# Mutating an antibody Fv against a Caudoviricetes coil containing protein

The target is a coil containing protein from unclassified Caudoviricetes.

Target sequence: MFIYTVVLEDWSFGELNDAAKYAEFDNPEEAFALHDEIDGVMESNGTGDHLFEGKLYDSVDVKVSRKK

Starting Fv (heavy chain H: and light chain L:, each numbered sequentially; target residues take no prefix): VH: QVQLKESGPGLVAPSQSLSITCTVSGFSLRHADINWVRQPPEKGLEWLGMITNSGIKRYNSALKSRLSITKDNSKSQVFLKMNSLQTDDTARYYCAMSLRLDVLDYWGQGTLVTVSA VL: NIMMTQSPSSLAVSAGEKVTMSCKSSQSLLDELFDEILLAWYQQKPGQSPKLLIYWADDRESGVPDRFTGSGSGTDFTLTINSVQTEDLAVYYCHQSLGKPTFGGGTKLEIK

All structures and outcomes here are model predictions, untested by experiment.

## Step 1: H:D33R, H:N53F and L:L33Y

This combination scores far below the starting design, our initial baseline. H:R33 turns a like-charge pairing with D61 into a salt bridge but brings positive charge near K63. H:F53 trades hydrogen bonds to H35 and D61 for aromatic packing, while L:Y33 shifts from A19 to A20 and still holds K21. Burying polar groups without partners may be costly, but no single mutation can be blamed.

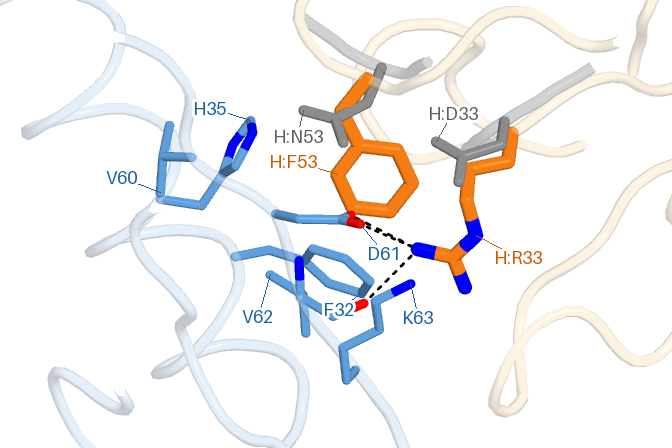
H:N53F and H:D33R near H35, D61 and K63, with old side chains gray, new ones orange and target residues blue. These views use one predicted model apiece and draw its polar contacts as dashes; some don't hold up in repeat predictions, and the text doesn't count them.

## Step 2: L:W56Y

Tyrosine ranks worse than the baseline. The CDR-L2 tryptophan lies across F2, V64, S65 and R66; its replacement keeps R66 and hydrogen-bonds to the V64 backbone. The L:D59 salt bridge to R66 also disappears, so the cost may lie in disturbed neighbors.

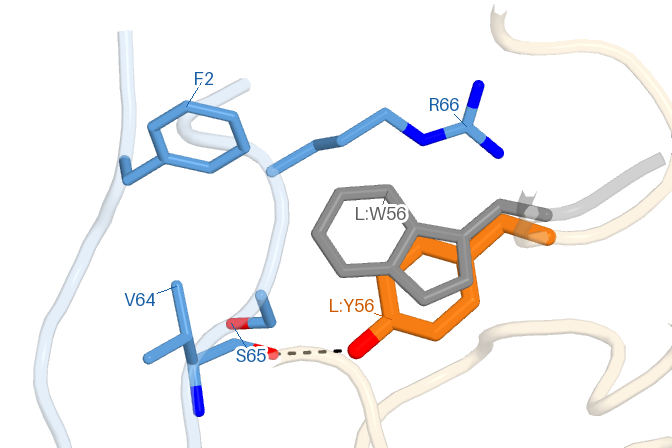
L:W56Y beside F2, V64, S65 and R66.

## Step 3: H:D102Q

The mutation is predicted to be harmless, though no improvement. This CDR-H3 position loses its salt bridge to K63 and has no lasting contact left. The pair apparently contributes little, as often happens when water competes for charges.

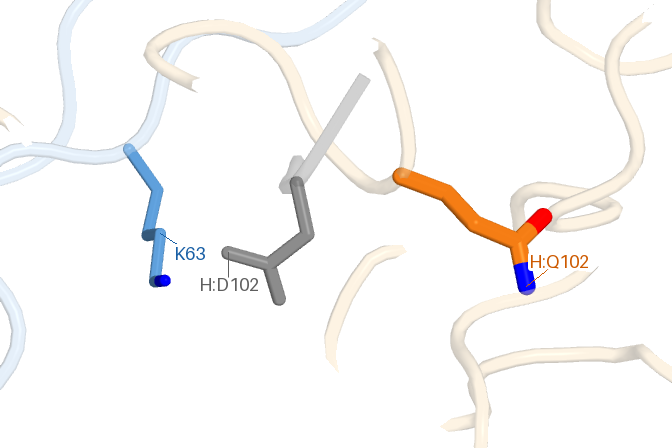
H:D102Q beside K63.

## Step 4: L:E36Q

This change scores level with the baseline. The CDR-L1 glutamate forms a salt bridge with R66 and hydrogen-bonds to its backbone, whereas glutamine only grazes S65 and R66. Other acidic residues around R66 may make it dispensable.

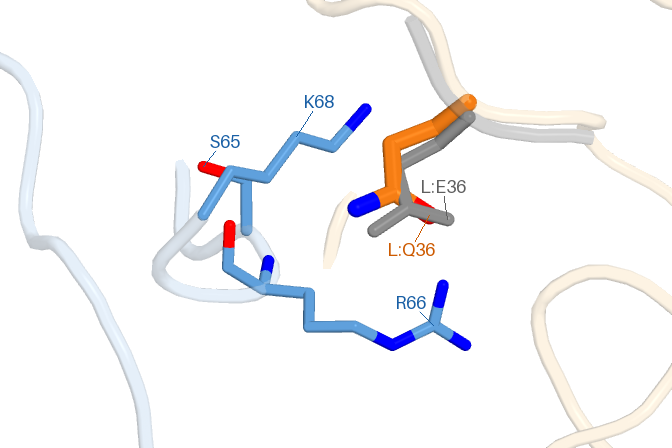
L:E36Q near S65, R66 and K68.

## Step 5: H:S54D, H:R100H and H:L101Y

Together these rank worse. H:D54 keeps the hydrogen bond to S59 and adds one to the V60 backbone, but sits near the acidic D39. H:H100 retains V64 and loses F2, and H:Y101 rests against K63 as leucine did. Repulsion from D39 is a plausible but unisolated cause.

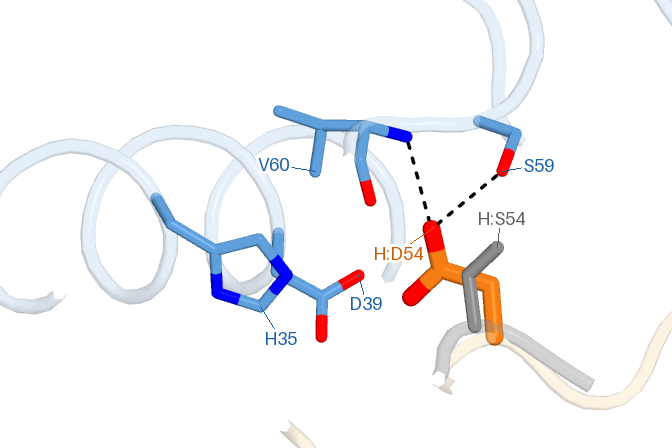
H:S54D among H35, D39, S59 and V60.

## Step 6: H:R58E

Reversing this CDR-H2 charge leaves the ranking about unchanged. Both side chains lean on W11, and H:M50 now joins them. The contact probably uses the side chain's hydrocarbon stem, with little regard for the charge at its tip.

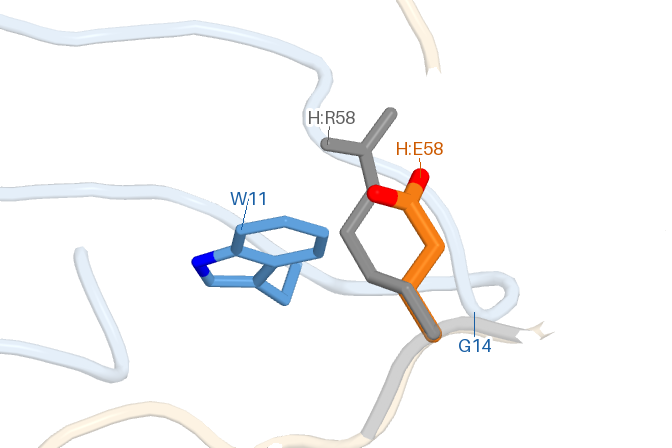
H:R58E near W11 and G14.

## Step 7: H:R30M

Methionine scores about the same as arginine. In CDR-H1, the old residue only brushes H35, and the new one brushes H35, D36 and D39. So peripheral a position seems to have little at stake.

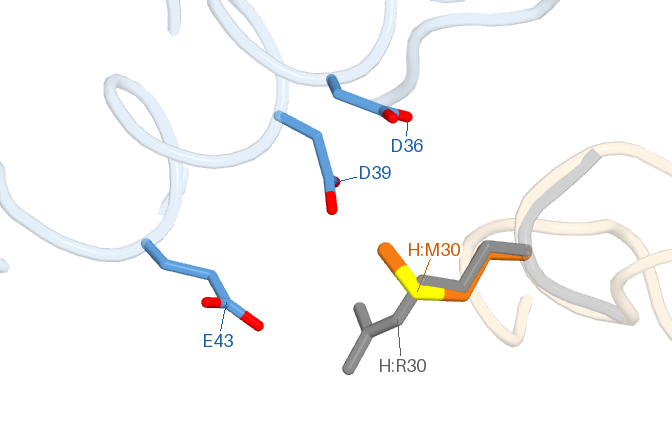
H:R30M near D36, D39 and E43.

## Step 8: H:K57T, H:R58I and L:F34D

The set is predicted to be very harmful. H:T57 gains a faint contact with G14, and H:I58 stays on W11. The largest contact change is in CDR-L1, where L:F34 covered T5, V7, K21, K63 and S65 but aspartate reaches only S65. Putting a short, charged group on this partly hydrophobic strand surface is the likeliest culprit.

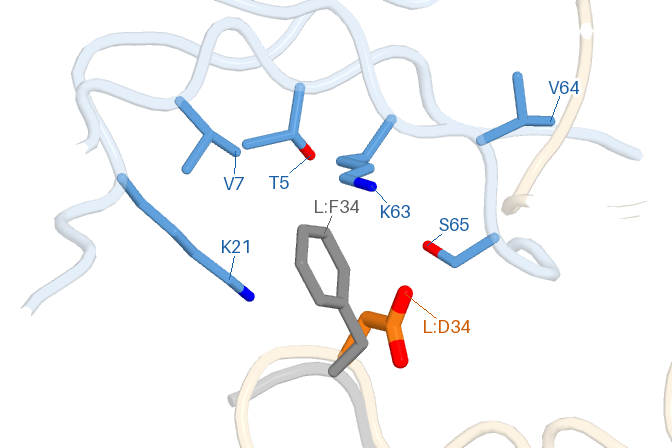
L:F34D against T5, V7, K21, K63 and S65.

## Step 9: H:N53V, H:R100Y and L:Y55L

These rank alongside the baseline. H:V53 still touches D61 but cannot hydrogen-bond to it or to H35. H:Y100 preserves contact with F2 and V64, framework residue L:L55 loses a marginal touch on F2, and H:L101 gains a backbone hydrogen bond with V64. Gains may offset losses; either way, losing the H:N53 hydrogen bonds cannot be assumed to explain step 1.

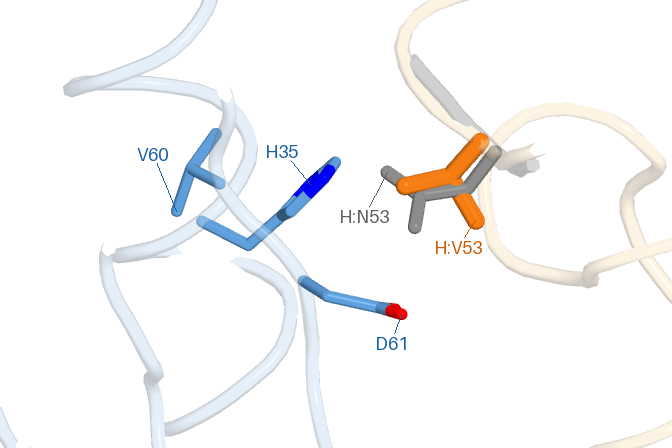
H:N53V beside H35, V60 and D61.

## Step 10: H:I56L

The swap is predicted to be neutral. Both isomers offer CDR-H2 a similar hydrophobic surface against W11, which H:T52 now touches too. The starting design remains the baseline.

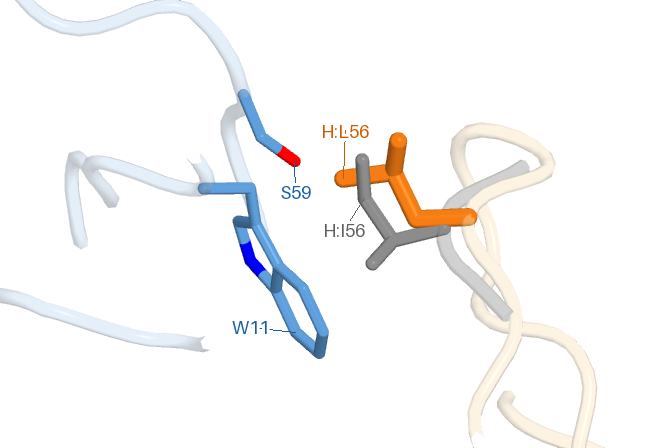
H:I56L near W11 and S59.

## Step 11: H:R58S, H:R100T and H:D102W

This trio scores above the baseline and replaces it, so all three mutations carry forward. H:S58 leaves W11 and hydrogen-bonds to the G14 backbone, while H:M50 and H:T52 settle against W11. H:T100 gives up F2 but lies along V62, K63 and V64, pairing backbone to backbone with V64. H:W102 replaces the K63 salt bridge with ring packing, which suits lysine's long hydrocarbon stem. Shorter side chains at H:58 and H:100 may let the loops sit closer, though the credit belongs to the group.

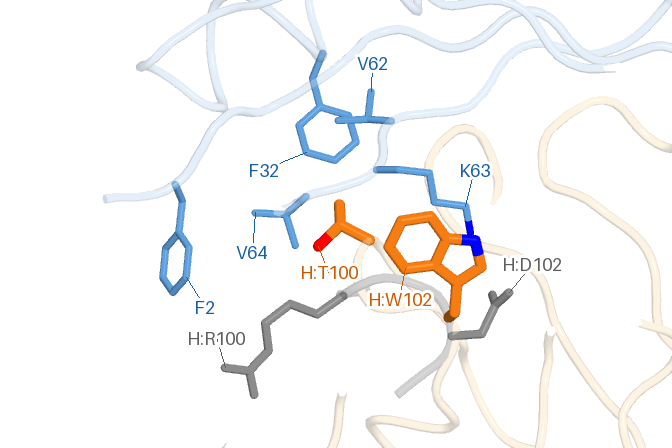
H:R100T and H:D102W near V62, K63 and V64.

## Step 12: H:S54Y, L:E36H and L:K100Y

The result ranks far worse, and the model cannot place the antibody reliably. In the baseline, H:S54 hydrogen-bonds to S59 and the V60 backbone, L:E36 pairs with R66, and L:K100 in CDR-L3 pairs with E15. Tyrosine might crowd the serine's site, but without a trustworthy pose that is conjecture.

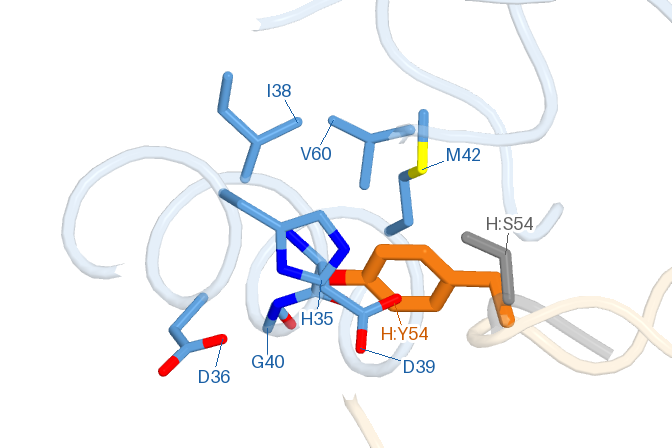
H:S54Y, laid onto the earlier design's pose, near H35, D39 and V60.

## Step 13: L:F34W

The larger ring scores below the baseline. It still covers T5, V7, K21 and K63 but loses S65, and H:T100 slips away from V62 and K63. Taken with step 8, this suggests a site that fits phenylalanine's size as well as its hydrophobicity.

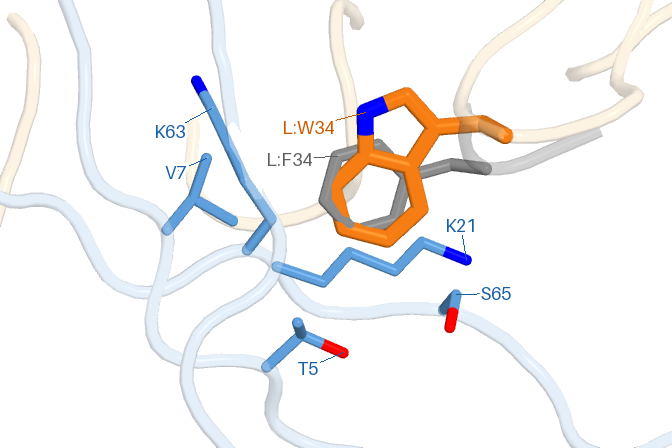
L:F34W against T5, V7, K21, K63 and S65.

## Step 14: L:W56V

Valine is predicted to be harmless, with no gain. It abandons the tryptophan's contacts with F2, V64, S65 and R66, while H:F27 picks up F32. Lost surface alone is therefore a poor explanation for step 2. The baselines differ, and the contacts do not reveal why tyrosine suffers and valine does not.

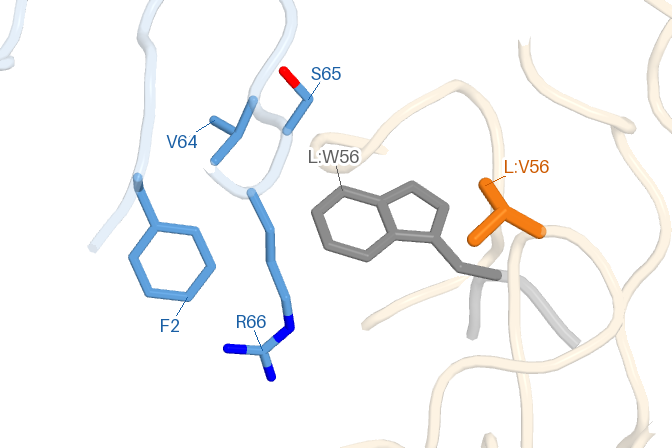
L:W56V near F2, V64, S65 and R66.

## Step 15: H:I56L, H:T100I and L:K100Y

This variant ranks worse. H:L56 keeps W11 and adds D58. H:I100 retains its hold on V64 but loses V62 and K63, and L:Y100 exchanges the E15 salt bridge for packing and a hydrogen bond to the G14 backbone. Since H:I56L was neutral earlier, suspicion falls on the other two mutations.

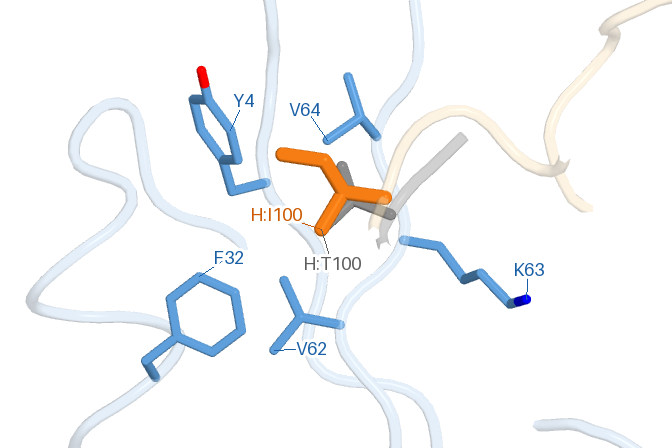
H:T100I near F32, V62, K63 and V64.

## Step 16: H:S54E

Glutamate is predicted to be harmful. It trades hydrogen bonds with S59 and the V60 backbone for one with H35, and approaches D39, while H:N53 loses its bond to D61. Along with steps 5 and 12, this single mutation suggests that the site prefers a small, uncharged residue.

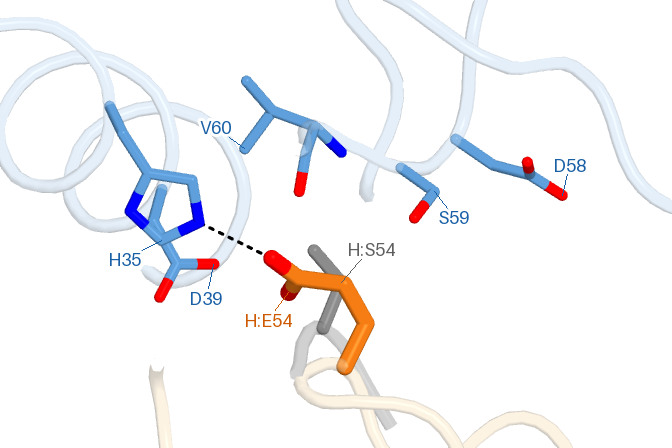
H:S54E among H35, D39, S59 and V60.

## Step 17: L:D59E

This mutation scores above the baseline and is carried forward. The CDR-L2 aspartate formed a salt bridge with R66 in the starting design but hardly reaches it in the current baseline. Glutamate restores the pair, probably because its extra methylene spans the gap.

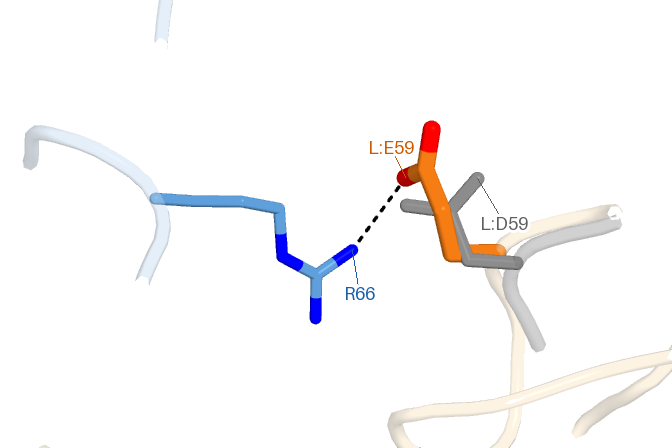
L:D59E beside R66.

## Step 18: H:T100L, H:W102Y and L:E59R

These changes rank far worse and are discarded. H:L100 keeps V64 but loses F32, V62, K63 and the backbone hydrogen bond, while H:Y102 stays against K63. L:R59 replaces the R66 salt bridge with a like-charge pairing, and H:S58 lets go of G14. Both repulsion and a looser CDR-H3 could contribute.

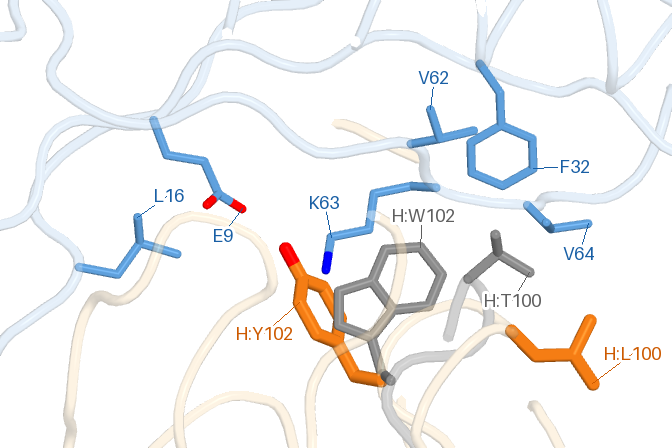
H:T100L and H:W102Y near F32, V62, K63 and V64.

## What the target wants

The best design, from step 17, carries H:R58S, H:R100T, H:D102W and L:D59E. It ranks better than the start, and its modelled interface is confident.

Final sequence: VH: QVQLKESGPGLVAPSQSLSITCTVSGFSLRHADINWVRQPPEKGLEWLGMITNSGIKSYNSALKSRLSITKDNSKSQVFLKMNSLQTDDTARYYCAMSLTLWVLDYWGQGTLVTVSA VL: NIMMTQSPSSLAVSAGEKVTMSCKSSQSLLDELFDEILLAWYQQKPGQSPKLLIYWADERESGVPDRFTGSGSGTDFTLTINSVQTEDLAVYYCHQSLGKPTFGGGTKLEIK

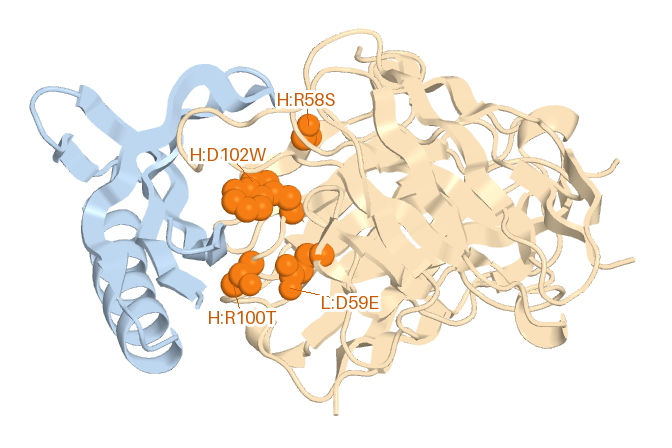
The final complex, with the target pale blue, the binder pale orange and side chains that differ from the start as orange spheres.

The predictions favor a binder that follows the target's strand from S59 to R66. Single mutations support a small, neutral H:S54 beside S59 and V60, phenylalanine at L:34 over T5, V7, K21, K63 and S65, and an acid at L:59 long enough to reach R66. Grouped mutations support a compact H:T100 along V62 to V64, an aromatic H:W102 against K63, and a small H:S58 at G14, with hydrophobic CDR-H2 residues covering W11.

The predictions argue against acids at H:54 near D39, tryptophan at L:34 and tyrosine at L:56. With less certainty, they also disfavor tyrosine at H:54, aspartate at L:34, leucine or isoleucine at H:100, and positive charge at L:59. H:30, L:36 and, for valine, L:56 tolerate substitution, so even a residue in extensive contact need not be essential.